The binding site on this Cytophagales phosphoribosylanthranilate isomerase poses a mixed chemical problem. Tyrosines and methionines offer greasy surface to cover, yet they lie among charged, mostly acidic side chains that need water or a polar partner.

Target sequence: MALRTFVKVGSITNLSDARYCAGMGADLLGFRVVPGRDNHITPKQYQEIRGWVTGPQIVAELYGMSDAAMWSGIQEDYRPDMVELSLHELSILSGEPPLPYILALAPGEQMPAGSNPAYVLIDPDDPALLKLAEKYPVLVMVQQTSLVQSLLDGGSMKGLALQGGTEDRPGLREYNELAEILEMLDTD

Starting minibinder, 63 residues: MTKREMKQALKEILREKRKEASKNPKDPVIRAKLDAYLAATVRNRNNPPETEEEYEAFKAELD

Structure prediction before any mutation:
């Protein structure tokens, strides 16, 4: 029942996608929890999804968090297993996130000294970030099928980070790529 | 047909139906079909048909 590699699917926006990704064997499902950000899912929408999903751990994606005081409401409303954040949100939390965390690094960024993320999420287009897989459990961002096989053949990464689609983007095309990628990863 | 052959045949049918549905992504009737095909994909993966009768019933539900 396992996929060929560890899989996080981020920015889940609806029940159908959440159940599909969980049913296919994704390890982590991410939800955007900061109001005013693209793909934000409200506490009400989240509650309508969460009860139907078993298997994956839940990641609260904190992108756009402006104040550490926001955490208590996010914890209360979403009760996630992990958080995901950039260097910006890591700084707001004084380098000490309240849960195990995924640190997302943009091209040109470097691991901060003293950090201890559970996973490091990276863009494959920056070769310096790919080298982090030698020392850290790296999740490589992939939205296109064309990169999947070469990344699997490379062998050093922990897994892949995929994205859910949205109704406000070419979302069904992005959604179709998600399904194609999960089919490539299916061991069945 | 063996159980493995039935499972694989449904896998291919569902892949093709998902591809066809993705051509009209904003039509709510088509979106509902896509959601049904996604659910059926998980069902076939986890609890595939065990008999040819079950296989034909599963296949008919996709129409």
């Amino acid at each position: 029942m396992a996929l060929r590699t560890f899989v996080k699917v981020g920015s889940i926006t609806n029940l159908s996608d959440a159940r599909y990704c969980a049913g296919m064997g994704a390890d982590l499902l991410g939800f955007r929890v900061v109001p005013g950000r693209d793909n934000h899912i409200t506490p009400k929408q989240y509650q309508e999804i969460r009860g139907w999903v078993t298997g994956p751990q839940i990641v609260a994606e904190l992108y756009g968090m402006s104040d550490a005081a926001m955490w208590s409401g996010i914890q209360e409303d979403y009760r996630p297993d992990m958080v995901e954040l950039s260097l910006h949100e890591l700084s707001i939390l004084s380098g000490e996130p309240p849960l195990p965390y995924i640190l997302a690094l943009a091209p040109g960024e470097q691991m901060p000294a003293g950090s201890n993320p559970a996973y490091v999420l990276i863009d494959p287009d920056d070769p310096a970030l790919l080298k982090l897989a030698e020392k850290y459990p790296v999740l490589v961002m992939v939205q296109q099928t064309s990169l999947v096989q070469s990344l699997l053949d490379g062998g050093s990464m922990k897994g892949l980070a995929l994205q859910g689609g949205t109704e406000d983007r070419p979302g069904l095309r992005e959604y179709n790529e998600l399904a194609e990628i999960l089919e490539m990863l299916d061991t069945d | 047909m063996t159980k493995r052959e039935m499972k694989q045949a449904l896998k291919e049918i569902l892949r093709e139906k998902r591809k066809e549905a993705s051509k009209n992504p904003k039509d709510p009737v088509i979106r509902a079909k896509l959601d049904a095909y996604l659910a059926a994909t998980v069902r076939n993966r986890n609890n595939p048909p065990e008999t040819e009768e079950e296989y034909e019933a599963f296949k008919a539900e996709l129409d």

All structures and binding changes here are computed predictions, unconfirmed by measurement. Each trial makes substitutions in the baseline, the best binder so far.

## Trial 1: K11R/R15E

Q: Does K11R/R15E, in helix 1, strengthen binding to the target?

A: No, predicted binding gets much weaker. In the baseline, K11 hydrogen-bonds to the backbone of target D188, and R15 forms a salt bridge with target E180. The variant cannot be placed reliably. Repulsion between the new glutamate and target E180 is plausible, although neither substitution is tested alone.

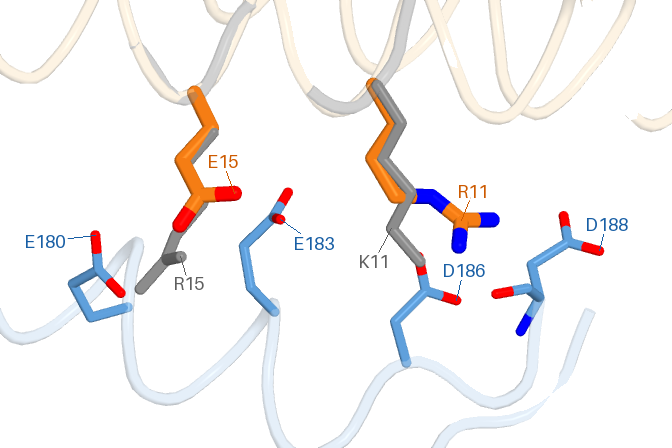
K11R/R15E overlaid on the baseline pose near target E180, E183, D186 and D188, with old side chains gray, new ones orange and target residues blue. Only one of the repeated predictions is pictured each time, with dashes for its possible hydrogen bonds; the description keeps to bonds found in a majority of the models.

## Trial 2: R18I/S22L

Q: Does binding get worse or better with R18I/S22L, in helix 1?

A: Worse, the prediction suggests. Baseline R18 pairs with target E183, while S22 rests against target L172 and N176. No dependable pose emerges for the variant, so lost charge pairing and crowding by leucine remain only possibilities.

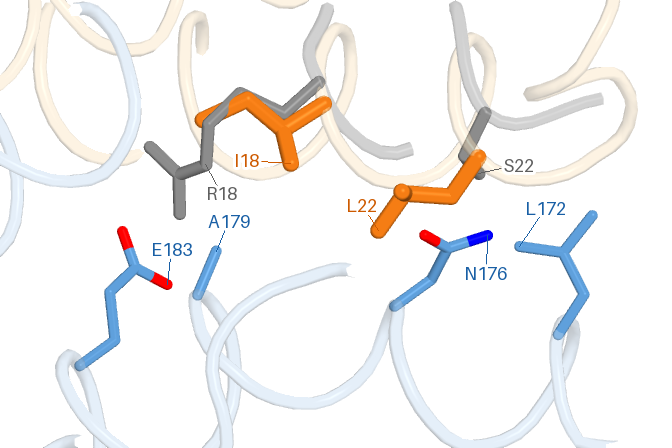
R18I/S22L beside target L172, N176, A179 and E183.

## Trial 3: R31K

Q: Would R31K, in helix 2, be worth keeping?

A: Not especially; predicted binding barely changes, and the baseline stays. The salt bridge to target D17 gives way to a glancing contact with target N14, while binder R15 settles against target E180. The lost bridge seems dispensable or compensated.

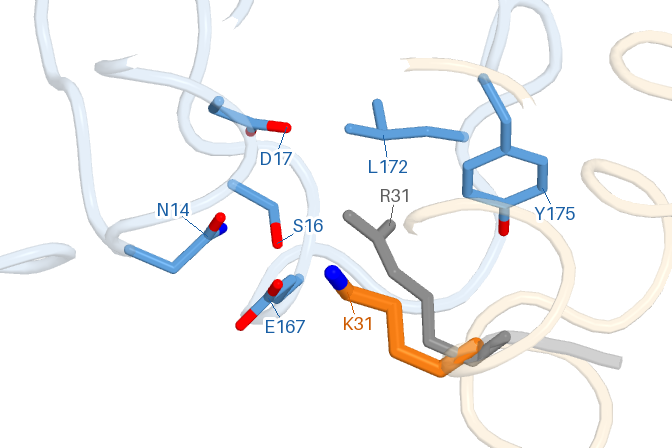
R31K near target N14, D17 and Y175.

## Trial 4: D35A

Q: How would you expect D35A, in helix 2, to affect complex formation?

A: It is predicted to have little effect and is not kept. Aspartate hydrogen-bonds to target S16, which alanine only grazes. Binder V42 gains contact with target M24, but R18 loses its packing against target E183 and R31 its bridge to target D17. The hydrogen bond appears inessential.

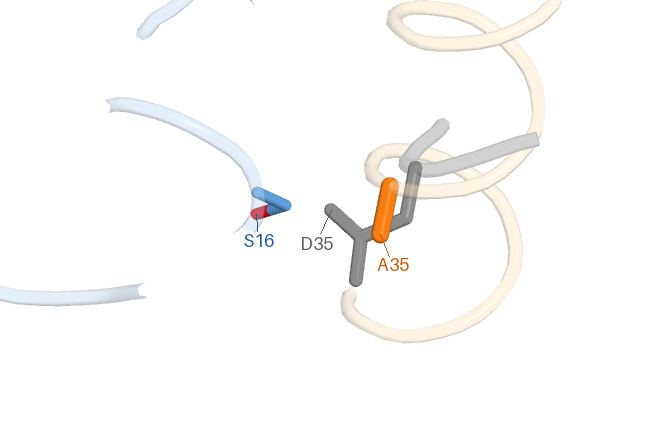
D35A beside target S16.

## Trial 5: N24I/D35L

Q: Suppose N24I/D35L were introduced, in the loop and helix 2. What would happen to binding?

A: It is predicted to weaken. Baseline N24 brushes target L172 and D35 bonds to target S16; the variant's placement is uncertain. Since alanine is tolerated at 35, leucine's bulk or the loop substitution seems a likelier cause than the missing hydrogen bond.

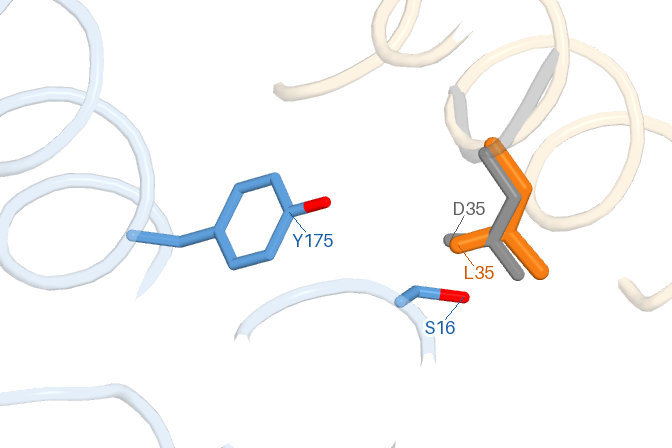
D35L near target S16 and Y175.

## Trial 6: P25A

Q: With P25A, in the loop, is binding tightened or loosened?

A: Tightened, as modelled, and this becomes the baseline. Proline lies against target L172, whereas alanine makes no lasting contact, so the contacts do not explain the gain. Removing proline's ring might let the loop relax.

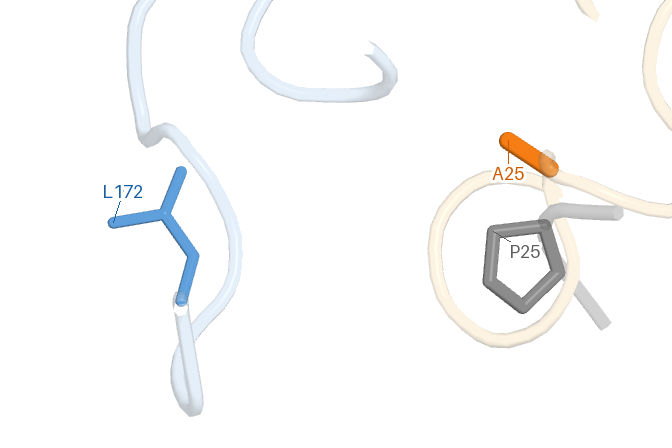
P25A near target L172.

## Trial 7: L38K/A39D

Q: Does L38K/A39D, in helix 2, strengthen binding?

A: No, predicted binding gets weaker. Like leucine, K38 leans on target Y20, but it also pairs with target D17, which loses its bridge to binder R31. Position 39, previously free of steady contact, now skims target R19. Lysine may merely swap one bridge for another while covering the aromatic ring less well.

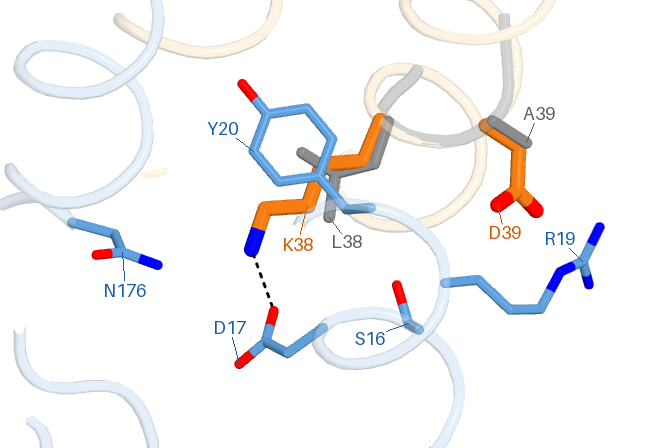
L38K/A39D near target D17, R19 and Y20.

## Trial 8: A36R/T41R

Q: Is binding worse or better with A36R/T41R, in helix 2?

A: Better, by prediction, and both substitutions join the baseline. T41 touches target Y20; R41 keeps that contact, reaches target M24 and forms salt bridges with target E183 and D186. Arginine plausibly suits this patch, with a stem for greasy surface and a charged tip for acids. Binder K11 gains a bridge to target D186, while R18 loses its bridge to target E183 and R45 its packing against target D186. Position 36 has no steady contact before or after, but an indirect contribution remains possible.

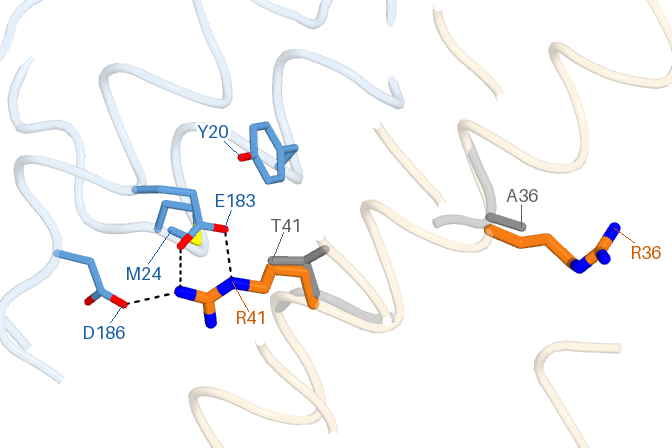
A36R/T41R with target Y20, M24, E183 and D186.

## Trial 9: K7R/S22N

Q: If K7R/S22N were adopted in helix 1, would it be worth keeping?

A: No, predicted binding declines. K7 forms a salt bridge with target D188, whereas R7 only rests against it. S22 touches target N176; N22 adds a hydrogen bond there and reaches target Y175. Binder R45 also gains a bond to the backbone of target G23. The lost bridge or the extra bulk at 22 may outweigh these additions.

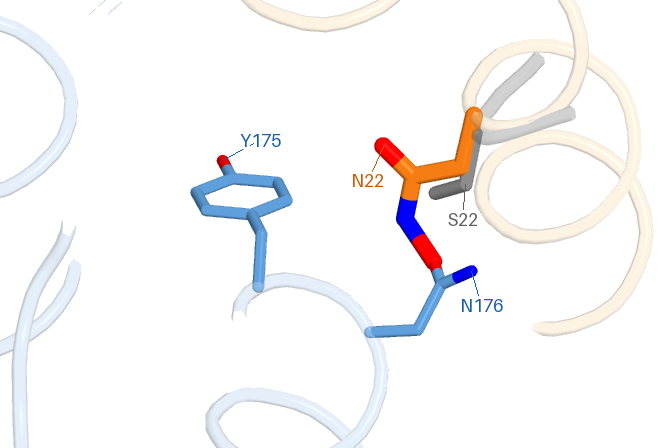
S22N beside target Y175 and N176.

## Trial 10: S22A

Q: What do you predict for complex formation with S22A, in helix 1?

A: It is predicted to be strongly disfavoured. Serine sits against target N176, and with alanine no trustworthy pose is found. Only a hydroxyl is removed, suggesting that it matters, though this modest contact does not explain so large a loss.

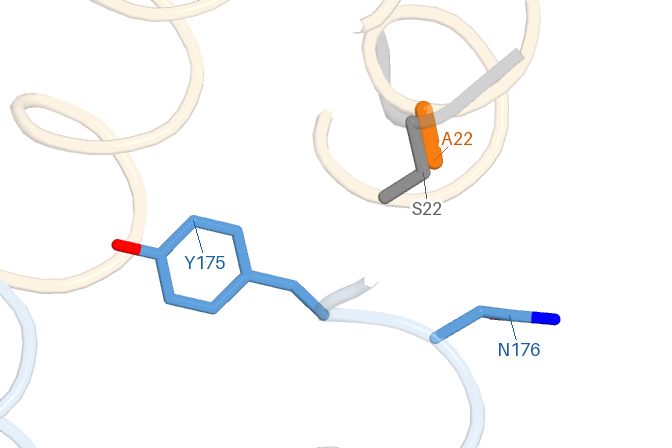
S22A overlaid on the baseline pose near target Y175 and N176.

## Trial 11: L34V/R45D

Q: Suppose helix 2 carried L34V/R45D. What would happen to binding?

A: It is expected to weaken greatly. L34 meets target Y175, while the shorter valine holds no steady contact. R45 lies against target M24 and D188 and pairs with target D186; aspartate only brushes target M1, and the binder shifts. Lost packing and a negative charge among acids could both contribute.

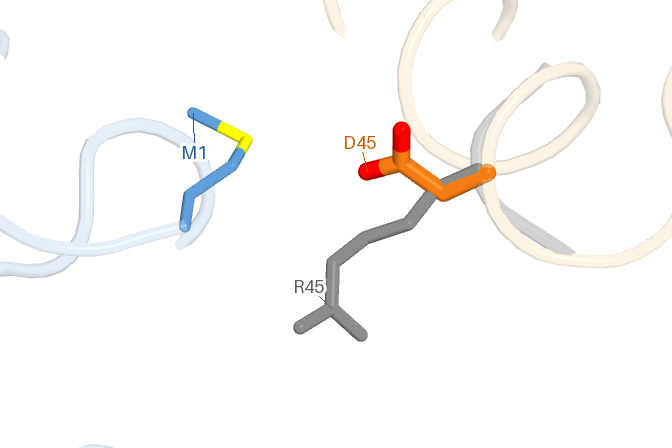
R45D near target M1, with the old binder overlaid on the new pose.

## Trial 12: L38R/R45Y

Q: With L38R/R45Y, in helix 2, is binding tightened or loosened?

A: Greatly loosened, as modelled. Baseline L38 covers target Y20 and R45 pairs with target D186, but the variant has no convincing placement. Putting charge on a greasy contact while removing it from an acidic patch may mismatch both surfaces.

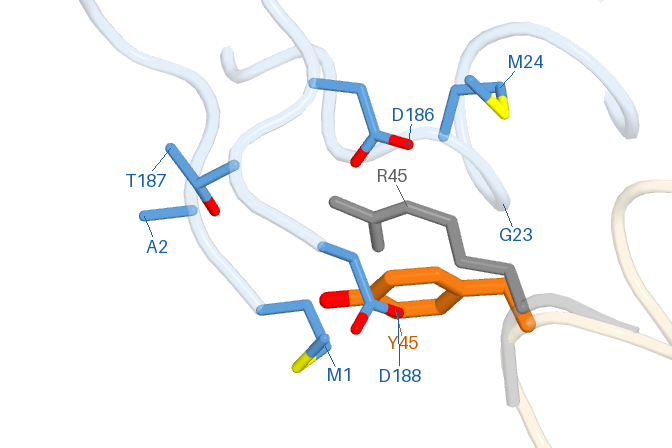
R45Y overlaid on the baseline pose near target M1, M24, D186 and D188.

## Trial 13: R31K/A39D

Q: Does R31K/A39D, in helix 2, strengthen binding?

A: Yes, predicted binding strengthens, and both substitutions enter the baseline. R31 bridges to target D17 and hydrogen-bonds to target Y175, but sits near the target's positive R173. K31 keeps only the packing against that tyrosine. D39 pairs with target R19, where alanine has no steady contact. Binder R18 gains contact with target E180, and R45 gains bonds to the backbone of target M1 and G23. Reduced repulsion and the new bridge may both help; neither substitution is isolated on this baseline.

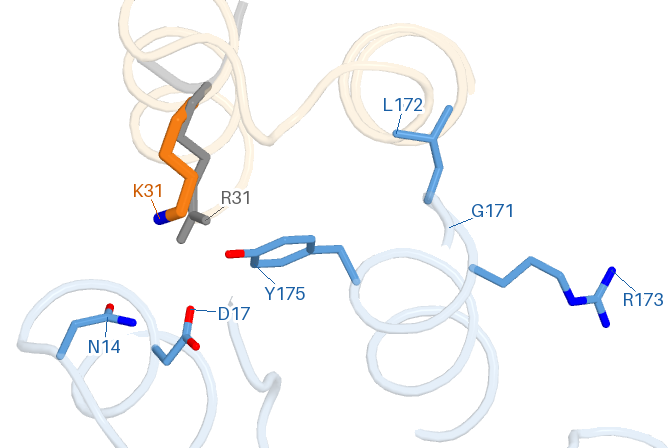
R31K near target D17, R173 and Y175.

## Trial 14: D39P/R45T

Q: Does binding get worse or better with D39P/R45T, in helix 2?

A: Far worse, by prediction. Baseline D39 pairs with target R19, and R45 engages target D186 and the backbone of target M1, G23 and M24. The variant cannot be positioned with confidence. Proline may distort the helix, and threonine lacks arginine's reach and charge.

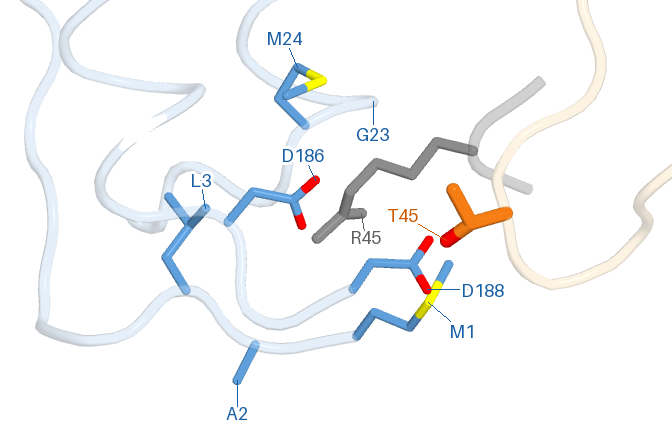
R45T overlaid on the baseline pose near target M1, G23, M24 and D186.

## Trial 15: L38N/R45L

Q: Would L38N/R45L, in helix 2, be worth keeping?

A: No, predicted binding declines sharply. N38 still touches target Y20 and L45 still touches target M24, but arginine's salt bridge and backbone bonds vanish. Binder R18 loses contacts with target N176, A179 and E180, although R41 gains one with target Y20. Packing alone apparently cannot replace the polar network, and asparagine may suit the ring poorly.

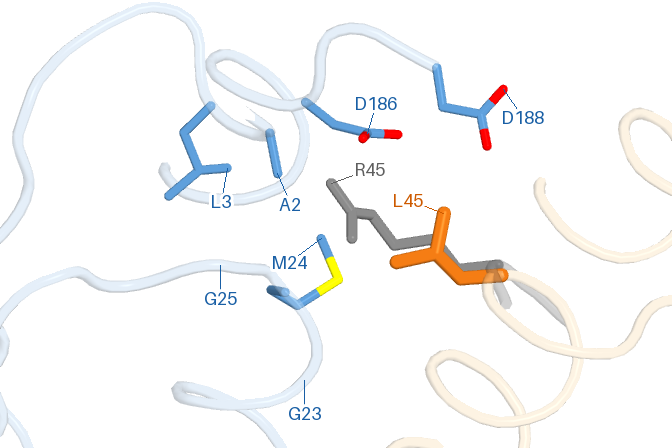
R45L near target G23, M24 and D186.

## The resulting design

The best design, from trial 13, carries P25A/R31K/A36R/A39D/T41R. It is predicted to bind far better than the start, with a confidently modelled interface.

Final sequence: MTKREMKQALKEILREKRKEASKNAKDPVIKAKLDRYLDARVRNRNNPPETEEEYEAFKAELD

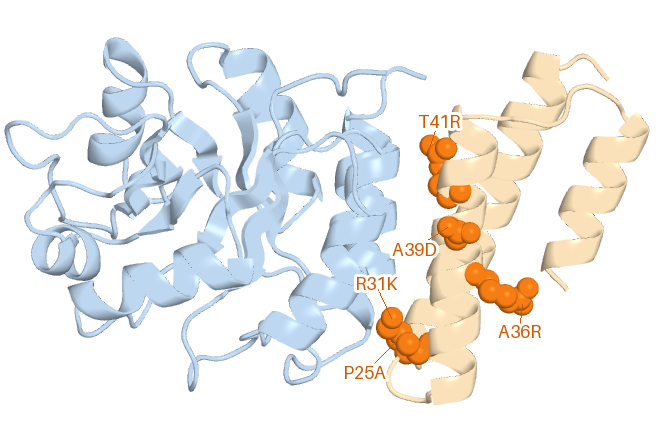
The final complex, with the target pale blue, the binder pale orange and side chains that differ from the start as orange spheres.

The predictions favour long, positive side chains facing the target's acids: binder R41 at target E183 and D186, and binder R45 at target D186 and nearby backbone. From helix 1, K7 meets target D188, and R15 and R18 meet target E180. An acid at binder position 39 complements target R19. Binder L34, L38 and V42 supply nonpolar cover for target Y175, Y20 and M24. Serine is favoured at binder position 22, and alanine over proline at 25.

The predictions argue against removing the hydroxyl of binder S22 and, on the evidence of paired substitutions only, against replacing R45, making position 38 polar or charged, or putting an acid at position 15.